# Substitutions in a minibinder against Pseudomonas KaiB 1

Target, the KaiB 1 protein from Pseudomonas: MEICELRLYVSGNTTRSTRAIQNLRSLCDSEMAGAYTLEVIDIYQNPGAARDAQIIAVPTLMKLKPLPTRLLIGDLSDTATLRSALGIE

Starting binder: SEEEREVFERPLEREEDVERIVEELRRRLGLSEEDAEDLRRRLRRALEIKRMIAEGEILPVEPPGEPLEFAMVPERERRGRRRRFAARVFL

Predicted starting complex, target first:
């Protein structure tokens, strides 16, 4: 079992950012409990981190591990696509 | 005083749209040359992201028809006032 390493870039407390956080946590907690890490980065609070990763679209989810690295954009409400991209199914 | 985020919605399809948007926002917001150049770079990156989505390199995970929000605020702080804004561009 491989730990899924995730980073989610958001823009403050906007509706889309809040949905993305909720949707991601809900899926990972129910289907990957204890097998993932998540770092949430607000691009306006930490613009250096967003710049270093070349992230300008929000919300953006970066799956860092397991390889290959994947980028997903949006509020993560398409659960089937999210599950598939994270390798859950 | 408090930070405000202004949202602008503009179509962004081609490179020529980049310069049109930069000139419009430069005038409306009084952007410095450094800030205008940063805006130009970010808009070009937005076009690249749209290409990557079309080619399957980035997966959209949301209902269709939602505009993407791009952070257009310069990340460096200069002396004096700082303004944050975000532009939404249509995919």
């Amino acid at each position: 079992m491989e730990i899924c390493e995730l980073r989610l870039y958001v823009s403050g407390n906007t509706t889309r950012s809040t949905r993305a956080i909720q949707n991601l946590r809900s899926l990972c907690d129910s289907e990957m409990a204890g097998a993932y890490t998540l770092e949430v980065i607000d691009i306006y609070q930490n613009p250096g981190a967003a710049r270093d990763a070349q992230i300008i679209a929000v919300p953006t989810l970066m799956k860092l591990k397991p390889l290959p690295t994947r980028l997903l954009i949006g509020d993560l409400s398409d659960t089937a696509t999210l599950r598939s991209a994270l390798g859950i199914e | 005083s408090e930070e405000e985020r202004e949202v602008f919605e503009r179509p962004l399809e081609r490179e020529e749209d980049v310069e049109r948007i930069v000139e419009e926002l430069r005038r409306r917001l009084g952007l410095s040359e450094e800030d205008a150049e940063d805006l130009r770079r970010r808009l070009r990156r937005a076009l690249e992201i749209k290409r990557m989505i079309a080619e399957g390199e980035i997966l959209p995970v949301e209902p269709p028809g939602e505009p993407l929000e791009f952070a257009m605020v310069p990340e460096r702080e200069r002396r004096g006032r700082r303004r944050r804004f975000a532009a939404r561009v249509f995919l």

All structures and binding effects here were computed, and experiments might show something different.

## Ile53Tyr, Val61Gly, Glu62Gln and Val73Ser

The first variant gave the binder tyrosine in place of Ile53, glycine in place of Val61, glutamine in place of Glu62 and serine in place of Val73. On the target, Ile53 had grazed Ile73, Glu62 had formed a salt bridge with Arg16, and Val73 had touched Tyr44. Val61, in a loop, had nestled against the target's Leu72, Leu76, Asp78 and Thr81.

The set was predicted to destabilize the complex greatly, and no reliable pose emerged. Glycine may have emptied a hydrophobic site, though no substitution was tested alone.

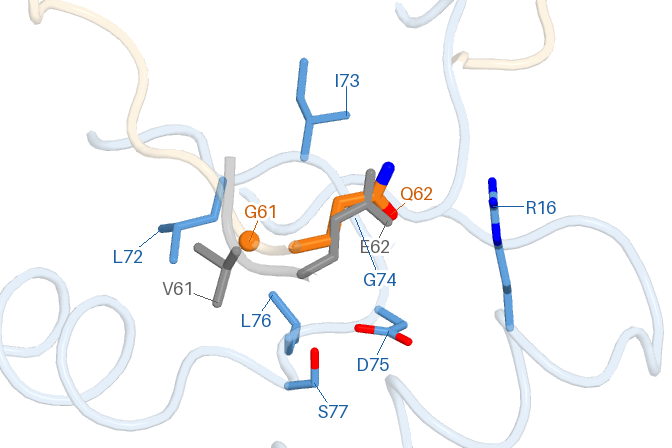
Binder Val61Gly and Glu62Gln near target Arg16, Leu72 and Leu76, with old side chains gray, new ones orange and target residues blue. These views use one predicted model apiece and draw its polar contacts as dashes; the text counts only contacts that most of the models share.

## Leu59Pro and Val61Asn

Next came proline in place of Leu59 and asparagine in place of Val61. Backbone hydrogen bonds had tied Leu59 to the target's Leu71 and Ile73, and Val61 to its Ile73 and Leu76.

Predicted affinity worsened sharply, leaving the binding mode uncertain. Proline has no amide hydrogen to donate, and polar asparagine probably suited the surrounding leucines poorly.

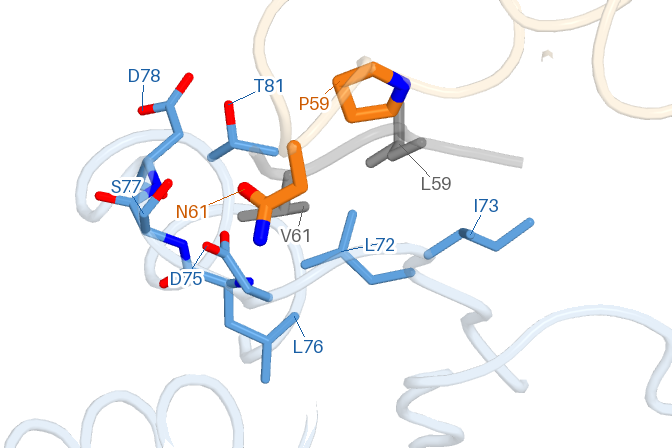
Binder Leu59Pro and Val61Asn beside target Leu72, Ile73 and Leu76.

## Glu66Gln, Pro67Trp, Glu75Asp and Ala86Val

This variant had glutamine in place of Glu66, tryptophan in place of Pro67, aspartate in place of Glu75 and valine in place of Ala86. Only Glu75 had engaged the target much, touching Pro47 and forming a salt bridge with Arg51.

With these in the baseline, modelled binding weakened, and docking was uncertain. The shorter aspartate might have fallen short of the target's Arg51, or tryptophan might have reshaped its loop.

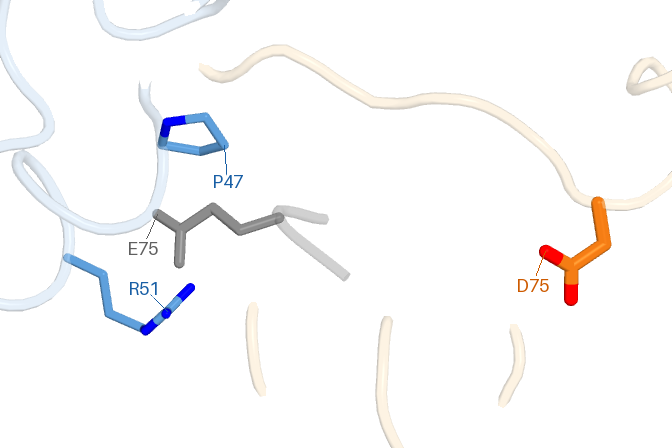
Binder Glu75Asp, laid onto the baseline pose, near target Pro47 and Arg51.

## Arg45Tyr and Pro60Asn

Tyrosine went in place of Arg45 and asparagine in place of Pro60. From its helix, Arg45 had hydrogen-bonded to the target's Gln54 backbone and leaned on its Ile56. Pro60 had skimmed the target's Ile73 and Thr81.

The computed complex was strongly destabilized, with no dependable arrangement. Tyrosine perhaps could not reproduce arginine's long, flexible reach to a backbone oxygen.

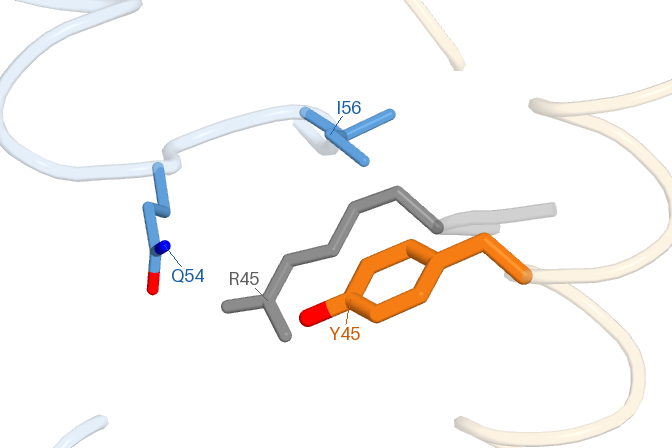
Binder Arg45Tyr beside target Gln54 and Ile56.

## Ile58Leu and Ala71Tyr

Here leucine stood in place of Ile58 and tyrosine in place of Ala71. Ile58 had rested on the target's Leu71 and Ile73. Ala71, on a strand, had touched the target's Ile43 and paired backbones with its Ile56.

Predicted affinity fell steeply, and the binder's placement was unclear. An aromatic ring may have crowded the space that alanine had occupied.

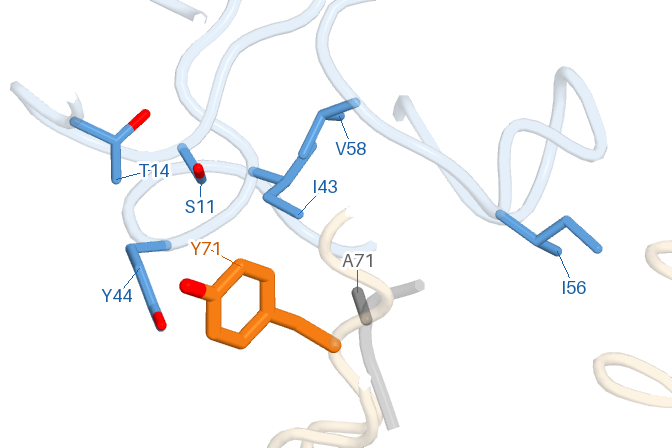
Binder Ala71Tyr among target Ile43, Tyr44, Ile56 and Val58.

## Arg5Gly, Arg45Glu, Ile58Leu and Glu75Asn

Leucine in place of Ile58 returned, with glycine in place of Arg5, glutamate in place of Arg45 and asparagine in place of Glu75. Arg5 had touched the target's Tyr44, while Arg45 and Glu75 had bonded to its Gln54 and Arg51, respectively.

Once these entered the baseline, predicted binding was much weaker, without a trustworthy pose. Glutamate cannot donate arginine's hydrogen bond and asparagine cannot form a salt bridge, so several losses may have added up.

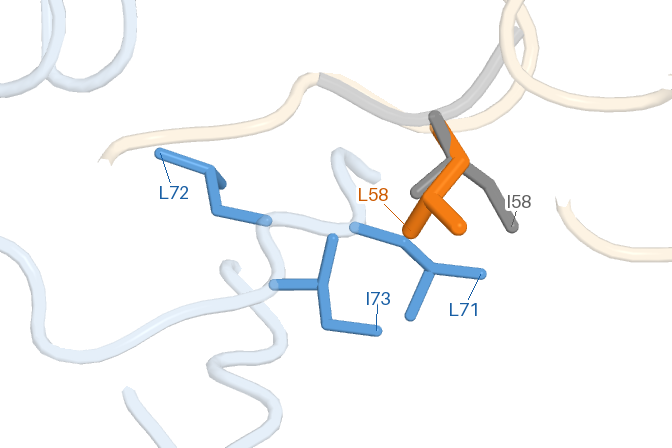
Binder Ile58Leu against target Leu71, Leu72 and Ile73.

## Ile58Leu and Glu62Arg

Leucine in place of Ile58 was now paired with arginine in place of Glu62. The glutamate had lain against the target's Gly74, between its attracting Arg16 and its like-charged Asp75.

The pair destabilized the modelled complex and left its geometry unresolved. The new arginine may have repelled the target's Arg16. However, every variant carrying Leu58 fared poorly, so isoleucine's branching could also have mattered.

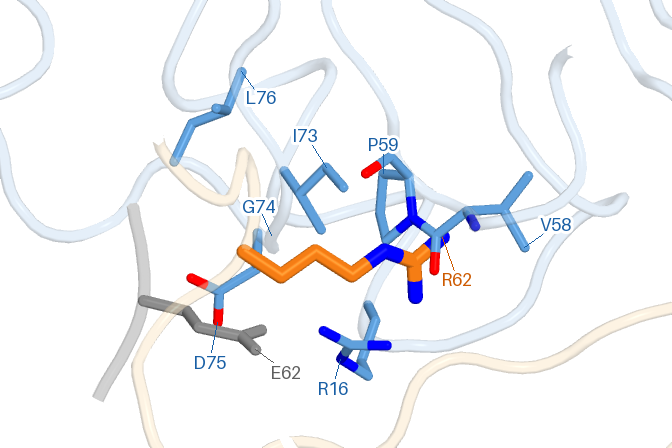
Binder Glu62Arg, laid onto the baseline pose, near target Arg16, Gly74 and Asp75.

## Leu59Trp and Glu62Gln

This variant placed tryptophan in place of Leu59 and glutamine in place of Glu62. Leu59 had held the target's strand through its backbone, while Glu62 had paired with the target's Arg16 close to its Asp75.

Predicted affinity improved greatly, and the variant became the baseline. Trp59 kept the backbone bonds and spread across the target's Arg70, Leu72, Thr81, Ser84 and Ala85. Gln62 still touched the target's Gly74, giving up both the salt bridge and the like-charge encounter. The broad ring probably buried surface between the target's strand and helix, although neither substitution was isolated. Elsewhere, Arg5 moved from the target's Tyr44 to its Thr14, and Ala71 lost touch with its Ile43.

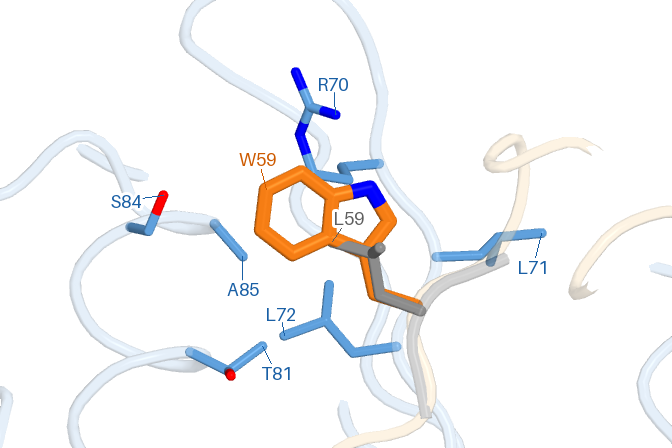
Binder Leu59Trp among target Arg70, Leu72, Thr81, Ser84 and Ala85.

## Pro63Tyr and Phe90Tyr

Tyrosine was put in place of both Pro63 and Phe90. Pro63 had brushed the target's Asp75 and Ser77, and Phe90 had made no lasting contact.

On the new baseline, these weakened computed binding severely, and no convincing pose was found. Such sparse original contacts did not explain the loss.

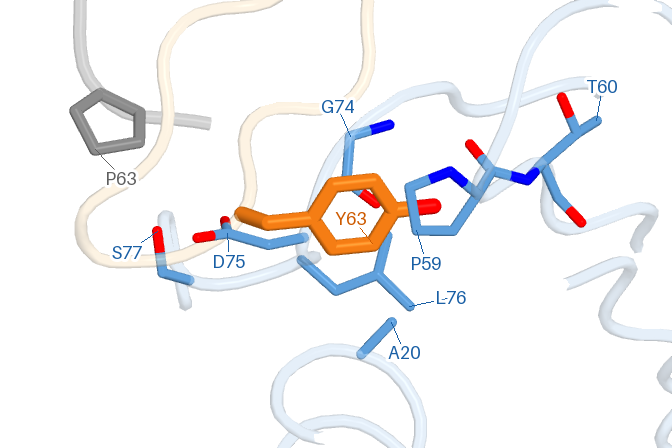
Binder Pro63Tyr, laid onto the baseline pose, near target Asp75 and Ser77.

## Arg5His, Glu57Asp, Trp59Met and Gln62Asn

The substitutions were histidine in place of Arg5, aspartate in place of Glu57, methionine in place of Trp59 and asparagine in place of Gln62. On the target, Arg5 had touched Thr14, Glu57 had grazed Leu71, Trp59 had spanned Arg70 to Ala85, and Gln62 had met Gly74.

The complex was predicted to be far less stable, its arrangement uncertain. Slender methionine probably covered less surface than tryptophan.

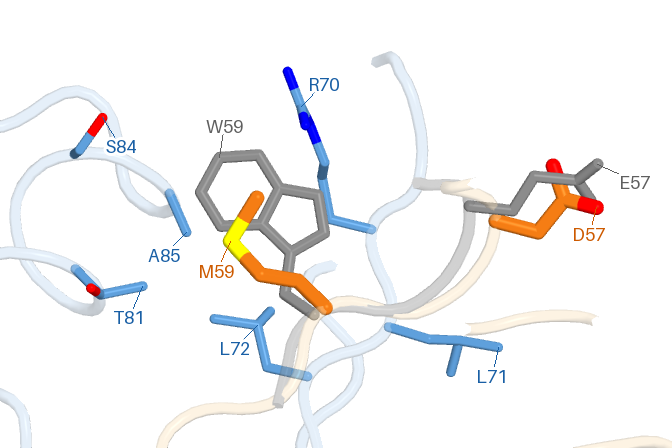
Binder Trp59Met and Glu57Asp near target Arg70, Leu71, Leu72 and Ala85.

## Trp59Gln and Ala71Met

Glutamine came in place of Trp59 and methionine in place of Ala71. Trp59 had covered the target's Leu72 and neighboring helix, and Ala71 had bonded to its Ile56 backbone.

Expected affinity worsened markedly, with no reliable docking. Glutamine offered little hydrophobic surface, and methionine, like tyrosine earlier, may have been too large at position 71.

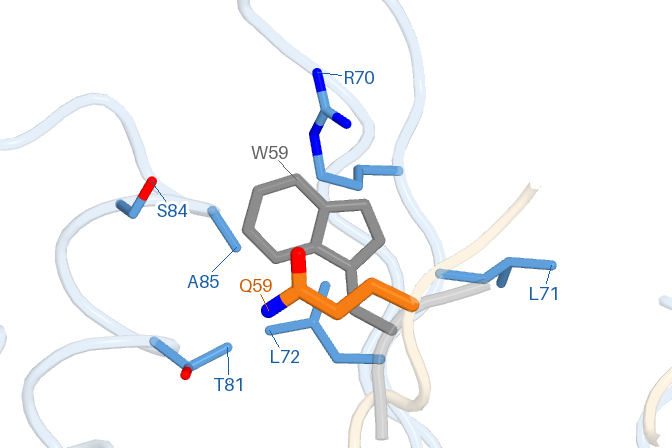
Binder Trp59Gln, laid onto the baseline pose, near target Leu72, Thr81 and Ala85.

## Trp59Pro, Pro60Leu, Val61Phe and Glu69Tyr

This variant carried proline in place of Trp59, leucine in place of Pro60, phenylalanine in place of Val61 and tyrosine in place of Glu69. The original loop had followed the target's strand, with Val61 also reaching its Leu82. Glu69 had by then formed a salt bridge with the target's Arg16.

With this set introduced, predicted binding weakened drastically and the pose was indeterminate. Proline likely disrupted backbone pairing, and phenylalanine may have overfilled valine's site.

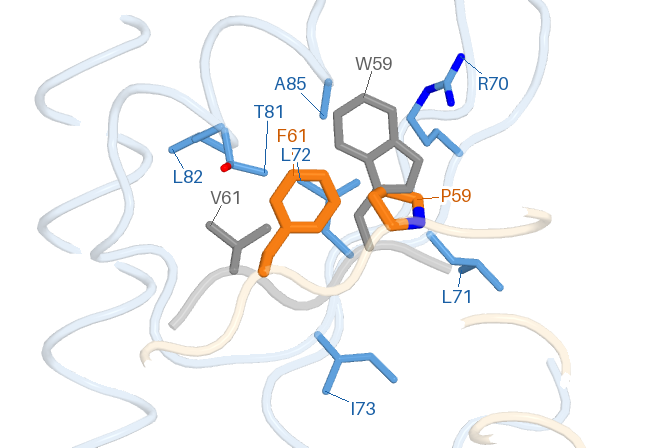
Binder Trp59Pro and Val61Phe, laid onto the baseline pose, near target Leu72, Ile73 and Leu82.

## Glu57Ser and Leu68Met

Serine went in place of Glu57 and methionine in place of Leu68. The old residues had only skimmed the target, at Leu71 and Ile73 respectively.

The modelled complex was greatly destabilized. Ser57 made no lasting contact, although Met68 settled against the target's Ile73 and Glu75 gained contact with its Pro47. Glu69 lost its salt bridge to the target's Arg16, which may have contributed but hardly explained so large a drop.

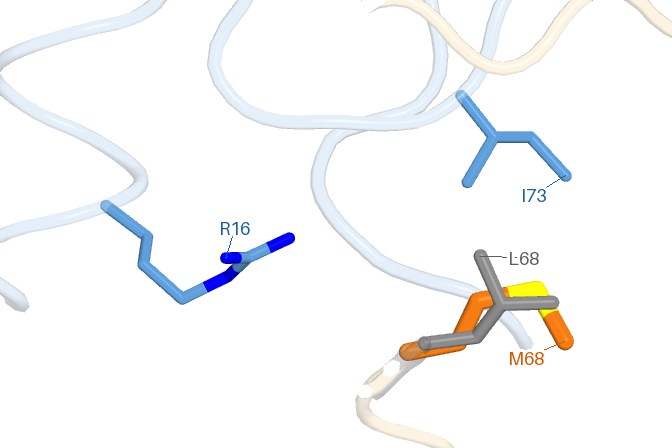
Binder Leu68Met near target Arg16 and Ile73.

## Gln62Met and Glu69Gln

Next were methionine in place of Gln62 and glutamine in place of Glu69. Gln62 had touched the target's Gly74, and Glu69 had engaged its Arg16 and its Val58 backbone.

Computed affinity worsened. Met62 kept the glycine contact and Gln69 the backbone pairing, but the salt bridge became an ordinary hydrogen bond. Losing the charge attraction was a plausible cost.

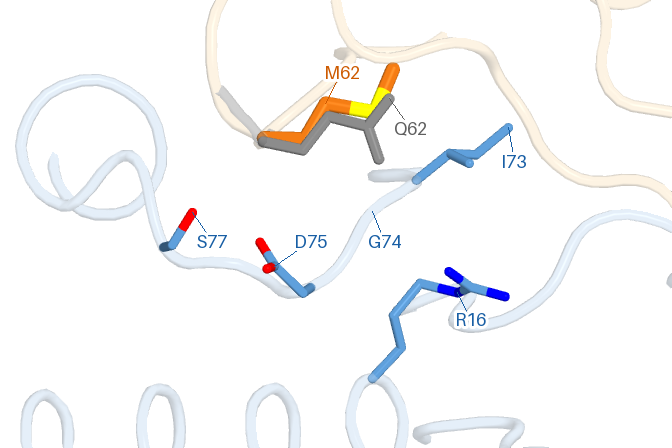
Binder Gln62Met near target Arg16, Gly74 and Asp75.

## Trp59Phe and Phe70Arg

Phenylalanine stood in place of Trp59 and arginine in place of Phe70. Trp59 had bridged the target's strand and helix, while Phe70 had lain on its Ile56 and Ala57.

Adding both to the baseline made predicted binding much weaker, with no credible pose. The smaller ring may have covered too little, and a charge probably suited the nonpolar patch under position 70 poorly.

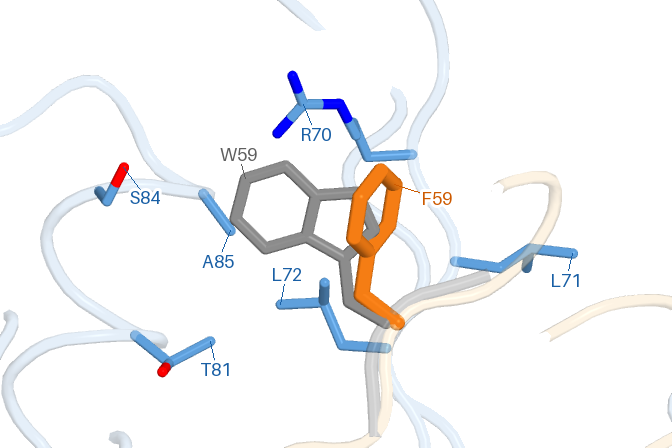
Binder Trp59Phe among target Arg70, Leu72, Thr81 and Ala85.

## Pro60Phe and Phe70Val

This variant had phenylalanine in place of Pro60 and valine in place of Phe70. Pro60 had lightly touched the target's Ile73 and Thr81, and Phe70 had covered its Ile56 and Ala57.

Predicted stability was about unchanged, so the baseline was kept. Phe60 rested on the target's Ile73, while Val70 only grazed the old patch. Arg5, Arg42 and Glu69 gained hydrogen bonds to the target's Tyr44, Ile55 and Ser11, respectively. Glu69 lost its salt bridge, and Trp59 no longer touched the target's Thr81 and Ser84. Gains and losses apparently balanced.

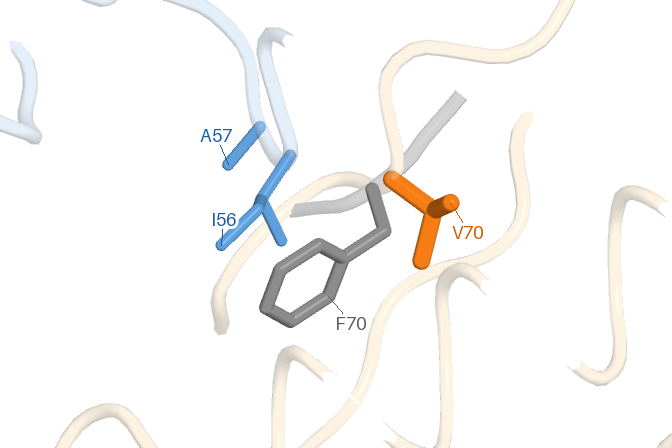
Binder Phe70Val beside target Ile56 and Ala57.

## Ala46Leu, Phe70Leu, Ala71Gly and Arg82Lys

The binder received leucine in place of both Ala46 and Phe70, glycine in place of Ala71 and lysine in place of Arg82. The first three had met the target's Ile56, Ala46 only faintly, and Arg82 had made no lasting contact.

Modelled affinity dropped sharply, and placement was uncertain. Since a variant with Val70 had been tolerated, strand loosening by glycine or crowding by Leu46 seemed likelier causes than Leu70.

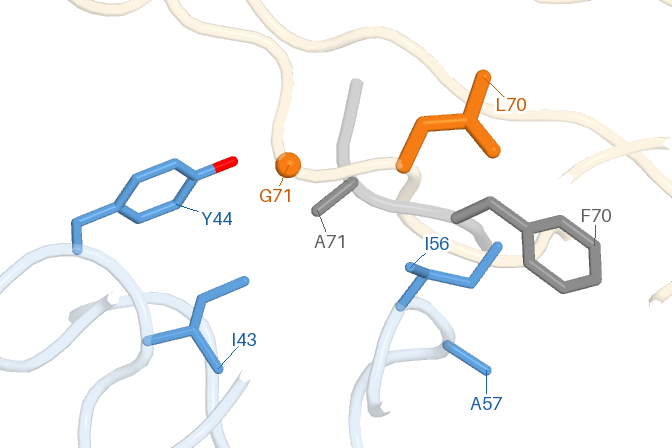
Binder Phe70Leu and Ala71Gly, laid onto the baseline pose, near target Ile56 and Ala57.

## Trp59Asp, Gln62Asn, Glu69Phe and Phe70Gly

Aspartate went in place of Trp59, asparagine in place of Gln62, phenylalanine in place of Glu69 and glycine in place of Phe70. On the target, these had touched the Leu72 patch, Gly74, Arg16 and Ile56, respectively.

With them in the baseline, predicted binding was far weaker, and no dependable pose remained. Removing both aromatic side chains and the salt bridge probably stripped away too much at once.

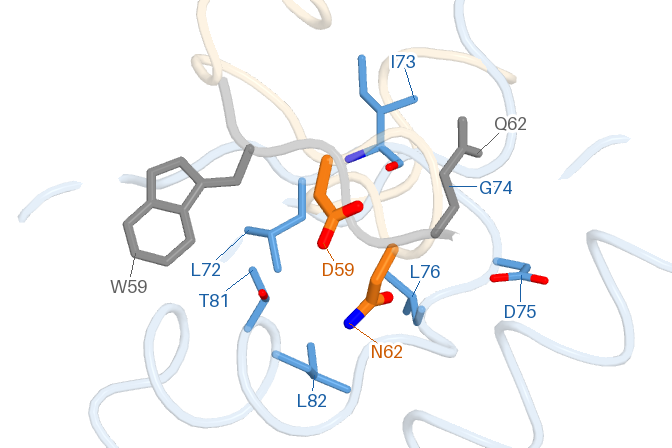
Binder Trp59Asp and Gln62Asn, laid onto the baseline pose, near target Leu72, Gly74 and Thr81.

## Asp35Glu, Met52Arg, Pro63Tyr and Phe90Tyr

Tyrosine in place of both Pro63 and Phe90 returned, joined by glutamate in place of Asp35 and arginine in place of Met52 on a binder helix. Only Pro63 had touched the target, faintly, at Asp75 and Ser77.

The set stabilized the predicted complex and became the baseline. Tyr63 lay against the target's Ser77 and hydrogen-bonded with it, while the other new residues made no steady contact. Because the tyrosines alone had fared far worse, the helix substitutions apparently mattered, in a way the contacts did not explain.

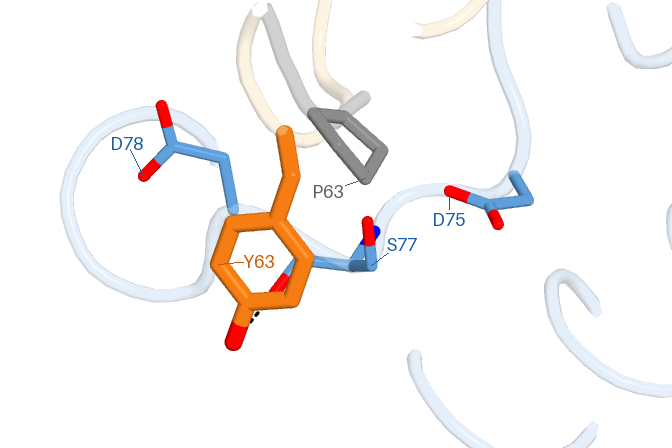
Binder Pro63Tyr beside target Asp75, Ser77 and Asp78.

## The resulting design

The best design carried Glu35, Arg52, Trp59, Gln62, Tyr63 and Tyr90. It was predicted to bind far better than the start, with a confidently modelled interface.

Final binder: SEEEREVFERPLEREEDVERIVEELRRRLGLSEEEAEDLRRRLRRALEIKRRIAEGEIWPVQYPGEPLEFAMVPERERRGRRRRFAARVYL

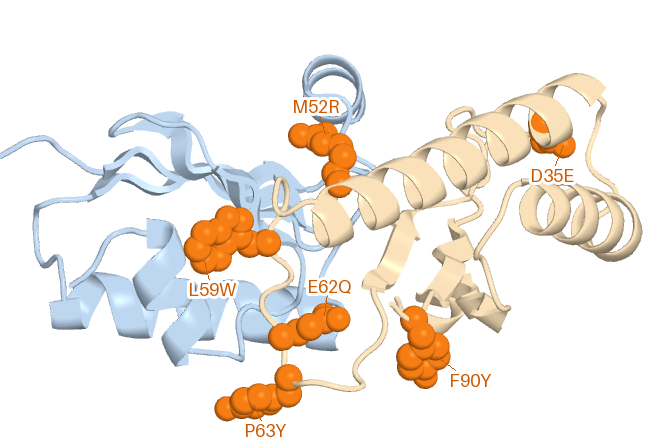
The final complex, with the target pale blue, the binder pale orange and side chains that differ from the start as orange spheres.

## What the target wanted from a binder

The predictions favored backbone pairing at two sites: binder positions 59 and 61 along the target's Leu71, Ile73 and Leu76, and binder positions 69 and 71 along its Val58 and Ile56. Around these, they favored broad tryptophan at 59, compact hydrophobic valine at 61, isoleucine at 58, a nonpolar side chain at 70 and small alanine at 71.

Among polar contacts, they favored Arg45 reaching the target's Gln54 backbone, and Glu69 and neutral Gln62 meeting its Arg16. Tyr63 against the target's Ser77 was favored only in the presence of Glu35 and Arg52.

Most substitutions came in groups, so individual preferences remained inferences. With that caution, the predictions favored avoiding proline or other replacements for tryptophan at 59, positive charge at 62 or 70, bulk at 61 or 71, and glycine at 61, 70 or 71.